The starting design was a helical minibinder of 65 residues, set against a cytoplasmic protein from Desulfobacterales. Its second and third helices faced a site made of a target helix, neighboring strands and a short loop.

Target sequence: MNENQRLNDIDFSVDRNNLYREVMYTDLKVASIKKLVPINQDGSDDKSRPTVFIGETQLMTPGGPLPIHAHLEADTFEKAMDNFPRAMEQSFREMVATLQRMQQEQEKEERESSRIIVPGR

Starting binder sequence: SRRRRRFLRRKRRLLRRLRRVLRRMRRRGASPEFIRQAERMLRKMEESDDVDLMELIVAFFEVFQ

Predicted starting complex, target first:
């Protein structure tokens, strides 16, 4: 397999049909909310596309902070804040389900490898 | 009732699992911030009736302990 062709396939061009003005809001504690206002190529507002809100928070892990983010179903900043806790909980549920599945797959592979004990730390 | 007893048994098992994780974290010298997060979650779980969310919280800490 020629890995150099995959590096040459990276596209750095700006997607001019998917531009947003991004505004960040934070309570300096738990919440970060990005407001993404769609814009035209000349920077003016594109009223044909909806404003998007994205919420983010962090959980601590032994490896450092782990960001959790989700789309917030809202058409105003106030509704985005109202929906933030539920959106973060749902994203947390999805993340934990993924981690549990990966852990179960690793444990299954170790059992099928049978007599080899993976050195632990 | 039978349903209520099963709910209480499940909740107690989840609380025991998280307390066990906390003991391991303290023994292994996990970061104080991570331990405090688990302690806060344990207190919230003691007052919660949402056992499905509690199971997710316990699983999170079991993965990262």
């Amino acid at each position: 397999m020629n890995e150099n062709q995959r590096l040459n396939d990276i596209d750095f061009s700006v997607d001019r049909n998917n531009l947003y003005r991004e505004v960040m809001y934070t309570d300096l504690k738990v919440a970060s909310i990005k407001k993404l206002v769609p814009i035209n190529q000349d920077g003016s507002d594109d009223k044909s596309r909806p404003t998007v809100f994205i919420g983010e928070t962090q959980l601590m892990t032994p490896g450092g902070p782990l960001p959790i983010h989700a789309h917030l179903e809202a058409d105003t900043f106030e509704k985005a804040m109202d929906n933030f806790p539920r959106a973060m909980e749902q994203s947390f549920r999805e993340m934990v389900a993924t981690l549990q599945r990966m852990q179960q797959e690793q444990e299954k592979e170790e059992r099928e490898s049978s007599r080899i004990i993976v050195p632990g730390r | 009732s039978r349903r209520r007893r099963r709910f209480l048994r499940r909740k107690r098992r989840l609380l025991r699992r998280l307390r066990r994780v906390l003991r391991r974290m303290r023994r292994r010298g996990a970061s104080p911030e991570f331990i405090r997060q688990a302690e806060r979650m344990l207190r919230k779980m003691e007052e919660s009736d949402d056992v499905d969310l509690m199971e997710l919280i316990v699983a999170f800490f079991e993965v990262f302990q």

None of the binders was made or assayed, so every structure and binding effect described here is a computed prediction.

On the binder's second helix, Phe34 lay against the target's Met60, Thr61 and Pro62, and Gln37 hydrogen-bonded to the Met60 backbone. From a loop, the binder's Asp50 formed a salt bridge with target Arg93. The third helix presented Leu53, Leu56, Ile57, Phe60 and Phe64 to a largely nonpolar stretch of the target. Each candidate was made from the current lead, initially this design, and compared with it.

The first candidate had valine in place of binder Phe60, whose ring rested on the target's Leu59, Phe92 and Met95. After this mutation, the binder was predicted to bind more loosely. Its position on the target was uncertain, but a short, branched side chain probably could not span the space that the ring had filled.

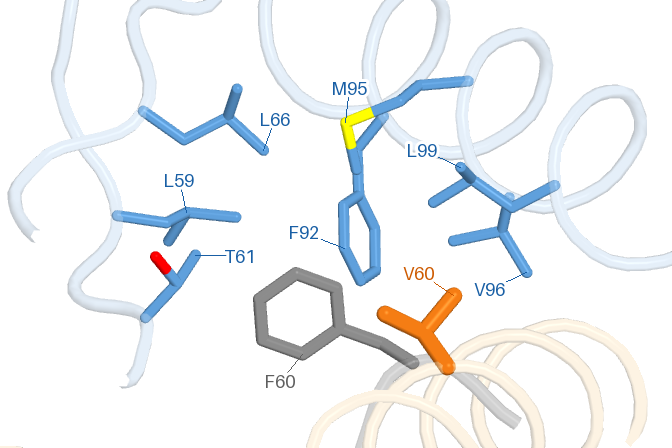
Valine in place of binder Phe60, overlaid on the earlier pose near target Leu59, Phe92 and Met95, with the old side chain gray, the new one orange and target residues blue. Dashes in these pictures mark polar contacts in a single prediction; the text follows the consensus of the predictions, so the two can differ.

Next came glutamine in place of binder Phe60, facing the same nonpolar patch. The predicted consequence was greatly weakened binding, again without a reliable pose. An amide sheds water at a cost, and these target side chains presumably offered little hydrogen bonding in return.

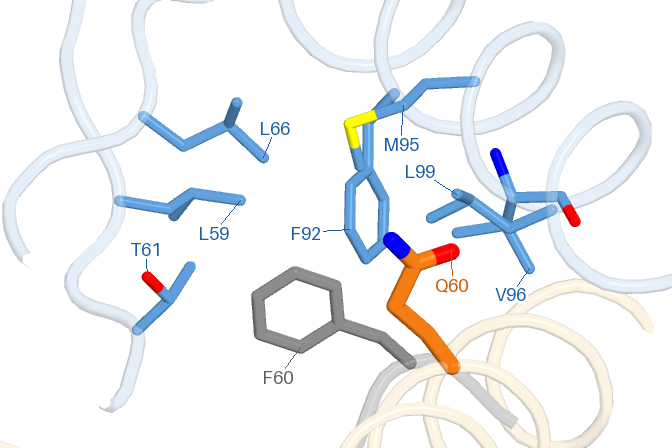
Glutamine in place of binder Phe60, overlaid on the earlier pose near target Leu59, Phe92 and Met95.

The binder was then altered by leucine in place of Phe60, at that same patch. Its modelled grip was thereby loosened, and its placement was unresolved. Leucine is thoroughly hydrophobic, so the result suggested that the ring's size or flat shape mattered too.

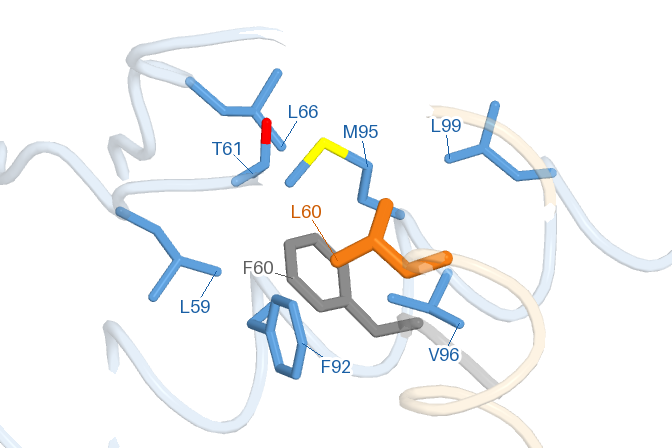
Leucine in place of binder Phe60, near target Leu59, Phe92 and Met95.

Another candidate had methionine in place of binder Gln37, the hydrogen-bond partner of the target's Met60 backbone. Honestly, this mutant looked like a step backward in the prediction. No dependable pose emerged. Methionine has roughly glutamine's reach but lacks its amide, so the likely cost was the hydrogen bond.

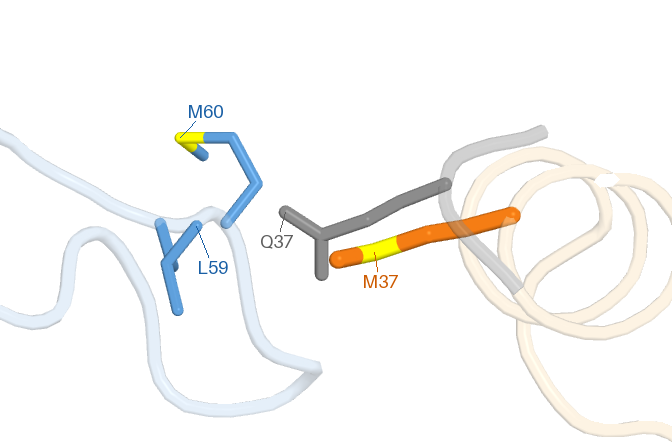
Methionine in place of binder Gln37, near target Leu59 and Met60.

Isoleucine in place of binder Phe34 changed the residue covering target Met60, Thr61 and Pro62. Predicted binding was diminished, and the docking was uncertain. Aromatic faces stack well against proline, an interaction that isoleucine probably could not reproduce. The starting design was still the current lead.

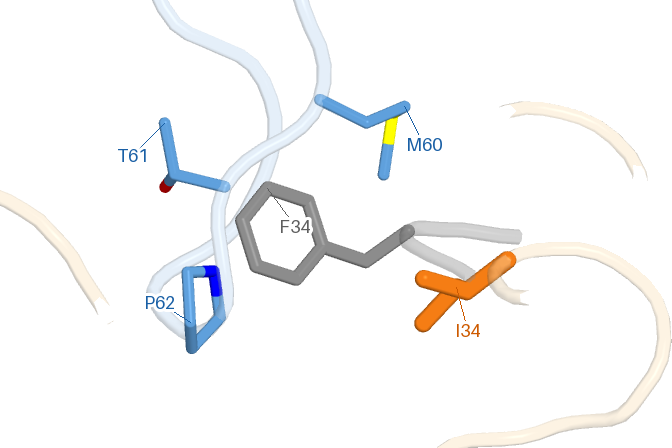
Isoleucine in place of binder Phe34, overlaid on the earlier pose near target Met60, Thr61 and Pro62.

The following candidate had isoleucine in place of binder Val63, which only grazed the target's Leu99 and Gln103. After this mutation, the binder was expected to bind much more tightly. Ile63 settled against Leu99, and its extra carbon apparently turned a marginal contact into a useful one. This candidate became the current lead.

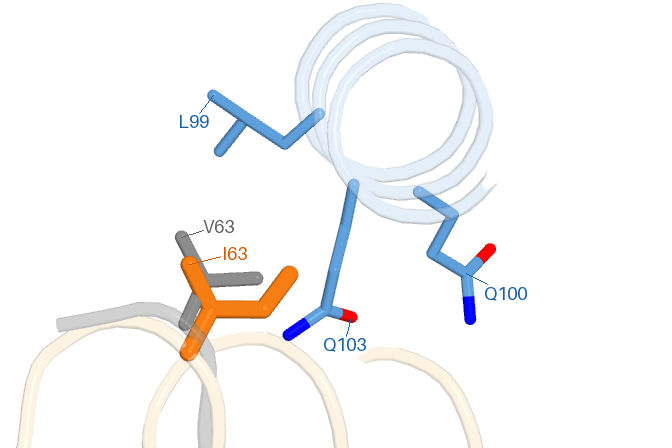
Isoleucine in place of binder Val63, near target Leu99, Gln100 and Gln103.

Two binder mutations then came together: glutamine in place of Leu56, which lay on target Arg93 and Val96, and glutamate in place of Ile63, which lay on Leu99. The computed consequence was sharply weakened binding. Gln56 kept only the Val96 contact, while Glu63 left Leu99 and just brushed Gln103. Polar groups probably suited this surface poorly, although the blame could not be divided between them.

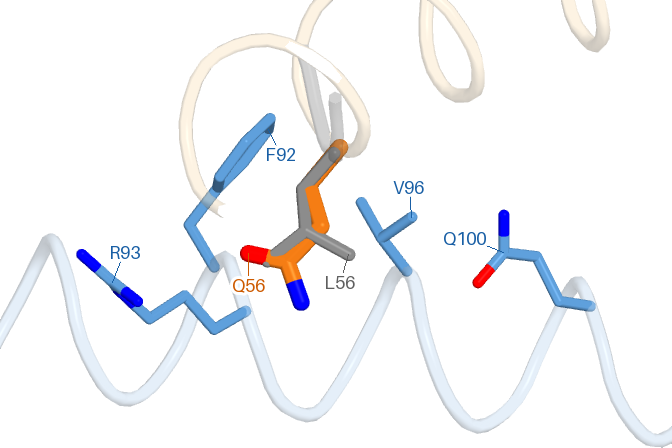
Glutamine in place of binder Leu56, near target Phe92, Arg93 and Val96.

The binder was next altered by histidine in place of Ile63, the partner of target Leu99. Its predicted grip was kept about as it was. His63 also rested on Leu99, suggesting that reaching this residue mattered more than being purely hydrocarbon. The current lead kept isoleucine.

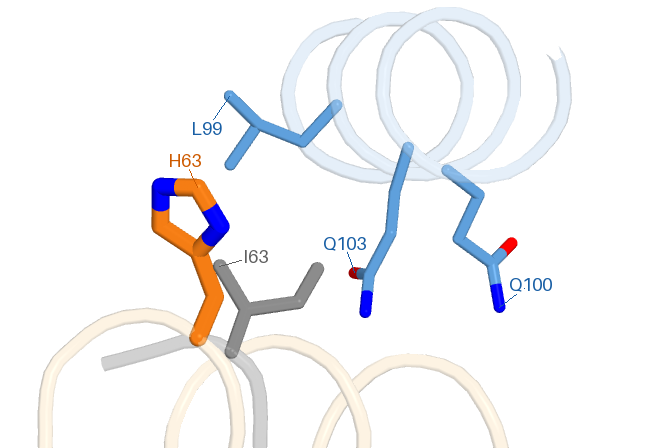
Histidine in place of binder Ile63, near target Leu99, Gln100 and Gln103.

Glutamate in place of binder Phe60 followed. In the current lead, that ring touched target Val96 as well as Leu59, Phe92 and Met95. This mutant looked like a large step backward in the modelling, and no trustworthy pose was found. Burying a carboxylate among nonpolar side chains would be costly, on top of losing the ring.

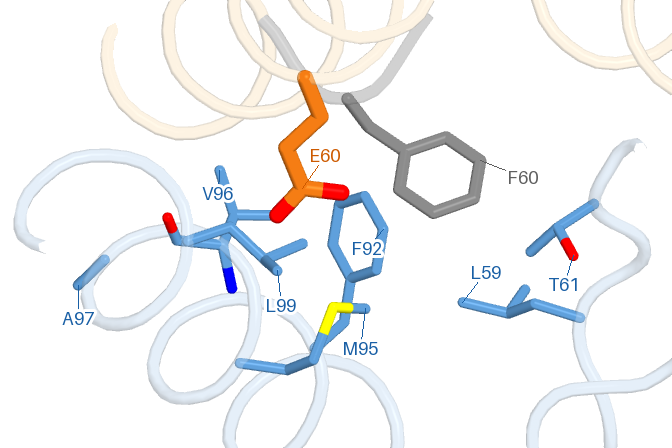
Glutamate in place of binder Phe60, overlaid on the earlier pose near target Leu59, Phe92, Met95 and Val96.

The next candidate had isoleucine in place of binder Met41, which made only glancing contact with target Leu59. Predicted binding was greatly diminished. Ile41 had no lasting contact with the target, while binder Phe60 picked up target Thr61. These small changes did not explain so large a loss; possibly the branched side chain disturbed the binder's own packing.

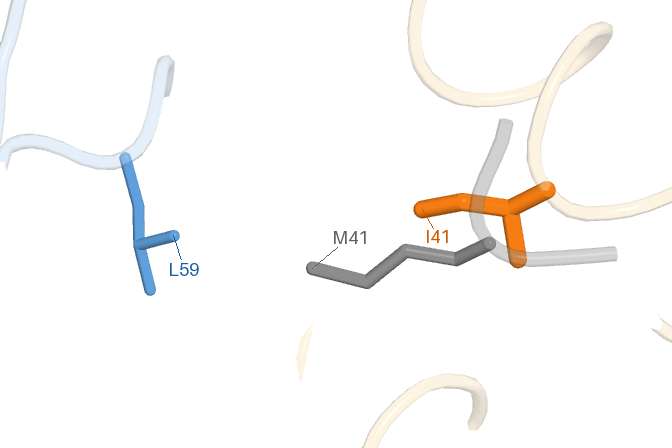
Isoleucine in place of binder Met41, near target Leu59.

Another candidate had tryptophan in place of binder Asp50, the salt-bridge partner of target Arg93. After this mutation, the binder was expected to bind far more loosely, and it could not be placed with confidence. Tryptophan cannot supply the charge pairing, and its bulk may also have strained the loop.

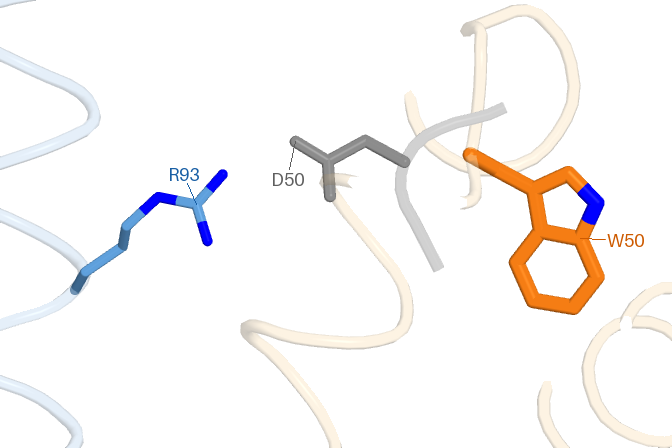
Tryptophan in place of binder Asp50, overlaid on the earlier pose near target Arg93.

Serine in place of binder Ile57 changed a neighbor of the target's Phe92. The predicted consequence was weakened binding. Ser57 still touched Phe92, but a small polar side chain probably covered the ring less well. A contact could evidently persist while losing some of its value.

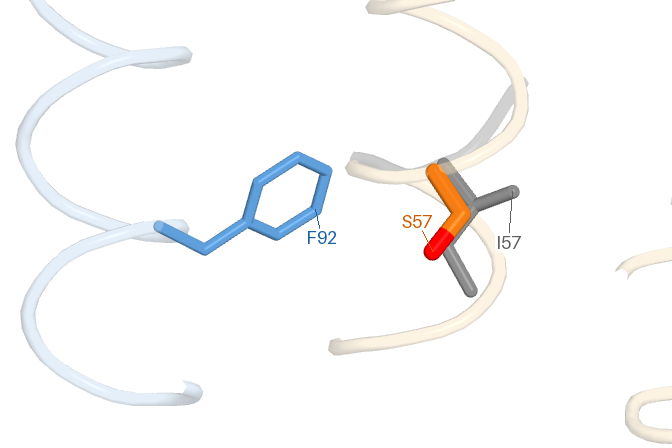
Serine in place of binder Ile57, near target Phe92.

The binder was then altered by serine in place of Phe34 and isoleucine in place of Gln37. The phenylalanine had covered target Met60 through Pro62, and the glutamine had both touched Met60 and bonded to its backbone. The modelled grip was thereby loosened severely.

The pose shifted. Ser34 touched target Pro62 and hydrogen-bonded to its backbone, Ile37 lay along Met60 through Pro62, and binder Met25 reached Pro62. Binder Glu33 lost target Met60, while binder Phe60 traded target Leu59 and Met95 for Thr61 and Leu66. The new contacts apparently did not repay the disruption, which could not be assigned to either mutation alone.

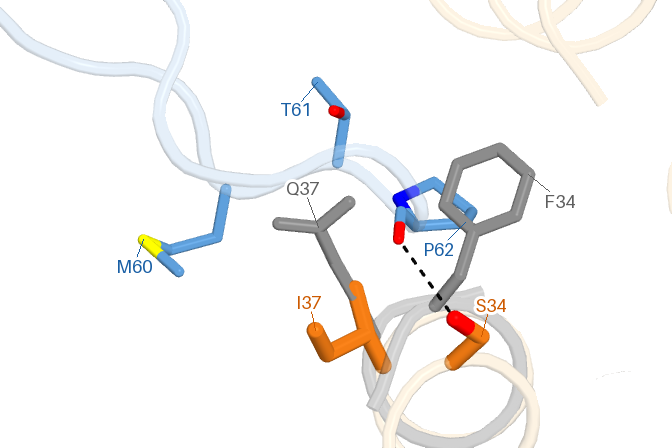
Serine in place of binder Phe34 and isoleucine in place of Gln37, with the old binder overlaid on the new pose near target Met60, Thr61 and Pro62.

The same binder positions, facing target Met60 through Pro62, next received methionine in place of Phe34 and leucine in place of Gln37. Honestly, the prediction for this mutant looked like a long step backward. No settled pose emerged. With the ring and the amide both gone, general hydrophobicity seemed a poor substitute.

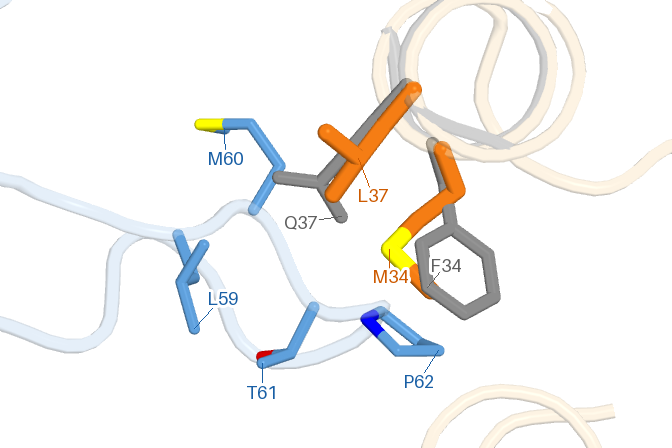
Methionine in place of binder Phe34 and leucine in place of Gln37, overlaid on the earlier pose near target Met60, Thr61 and Pro62.

Another candidate combined glutamine in place of binder Ser31, which had no persistent target contact, with glutamate in place of binder Asp52, which scarcely reached target Arg93. Predicted binding was enhanced. Gln31 touched target Pro62 and hydrogen-bonded to its backbone, and Glu52 formed a salt bridge with Arg93. Longer side chains plausibly brought polar groups within range, though neither mutation was tried alone. Both were carried into the current lead.

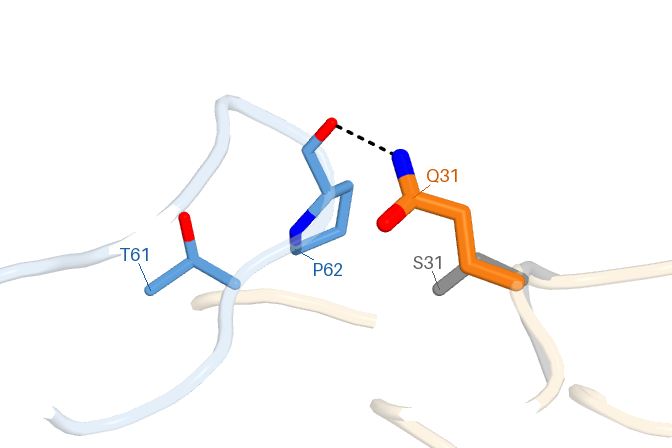
Glutamine in place of binder Ser31, near target Thr61 and Pro62.

Next came alanine in place of binder Leu56, which rested on target Arg93 and Val96. After this mutation, the binder was predicted to bind more tightly. Ala56 kept those neighbors and added Phe92, and binder Lys44 gained a salt bridge with target Glu89. A smaller side chain making broader contact suggested that leucine had held the helices slightly apart. Alanine joined the current lead.

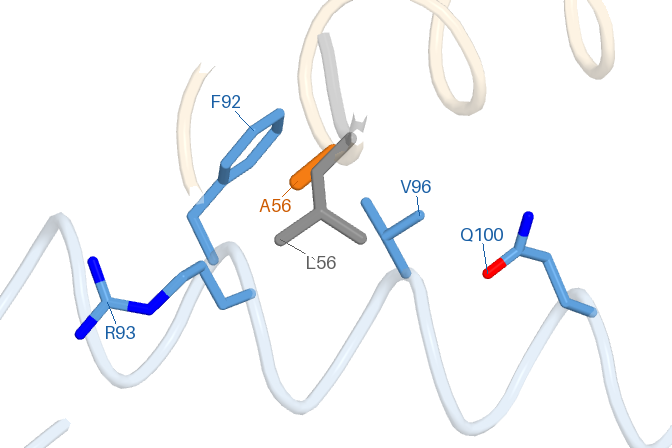
Alanine in place of binder Leu56, near target Phe92, Arg93 and Val96.

A further candidate had methionine in place of binder Phe60, which lay among target Leu59, Phe92, Met95 and Val96. The computed consequence was weakened binding. The methionine kept Phe92 and Val96 but lost Leu59 and Met95. A slender chain probably could not bridge the target's strand and helix as the broad ring did.

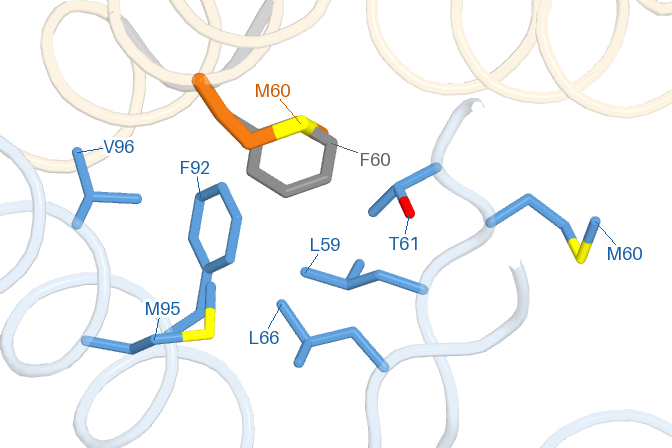
Methionine in place of binder Phe60, near target Leu59, Phe92, Met95 and Val96.

The binder was also altered by aspartate in place of Glu33, which touched target Met60, together with methionine in place of Phe64, which touched target Thr61, Pro62, Leu66 and Leu99. Its predicted grip stayed about as it was. Asp33 still met Met60, whereas Met64 retained only Thr61. The contacts did not explain why that loss cost so little, and the mutations might have offset each other. Neither was kept.

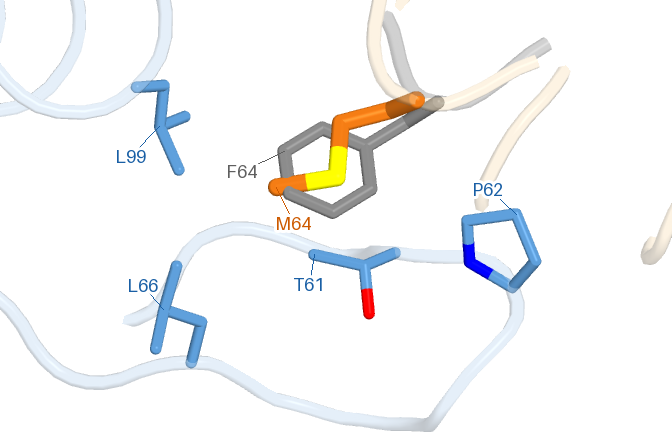
Methionine in place of binder Phe64, near target Thr61, Pro62, Leu66 and Leu99.

Tryptophan in place of binder Phe34 enlarged the ring over target Met60, Thr61 and Pro62. In the prediction, this mutant looked like a step backward. Trp34 touched the same residues, so the contacts gave no clear reason. Read alongside the isoleucine result, it suggested that this spot suited phenylalanine's particular size and shape.

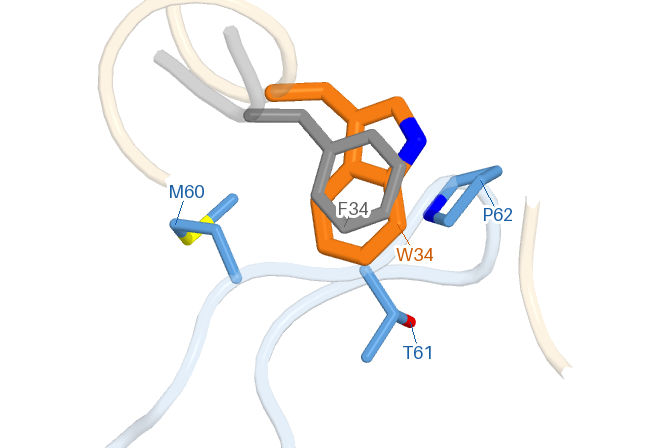
Tryptophan in place of binder Phe34, near target Met60, Thr61 and Pro62.

The best design overall was therefore the lead carrying Gln31, Glu52, Ala56 and Ile63. It was predicted to bind far better than the starting design, with a confidently modelled interface.

Final binder sequence: SRRRRRFLRRKRRLLRRLRRVLRRMRRRGAQPEFIRQAERMLRKMEESDDVELMEAIVAFFEIFQ

In that model, binder Ala59 also touched target Gln100, and binder Leu53 lay against target Glu89 and Phe92. Binder Asp50 still paired with target Arg93, although it sat near the like charge of Glu89. The salt bridge seen earlier for binder Glu52 was not among the final contacts, which left its contribution uncertain.

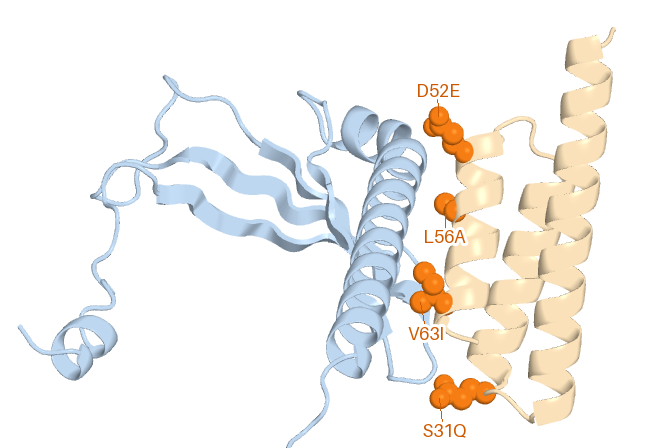
The whole final complex, with the target pale blue, the binder pale orange and the side chains that differ from the start as orange spheres.

Taken together, the predictions favored a closely fitted nonpolar center. Binder position 60 needed phenylalanine against target Leu59, Phe92, Met95 and Val96, since every replacement tried fared worse. Around it, they favored isoleucine at binder position 57, a small alanine at 56, and a side chain at 63 able to reach target Leu99, either isoleucine or histidine. Binder positions 33 and 64 seemed more forgiving, at least when changed together.

Along the target's Met60 to Pro62 segment, the predictions favored phenylalanine at binder position 34 and a glutamine at 37 bonding to the backbone. Glutamine at binder position 31 added another backbone bond, though its benefit was seen only alongside Glu52. The charged edge of the site was served by binder Asp50 facing target Arg93 and binder Lys44 facing target Glu89. The changes to avoid, by these predictions, were polar or charged groups in the nonpolar center, smaller or larger substitutes for either favored phenylalanine, isoleucine at binder position 41, and hydrophobic replacements for the binder's Gln37 or Asp50.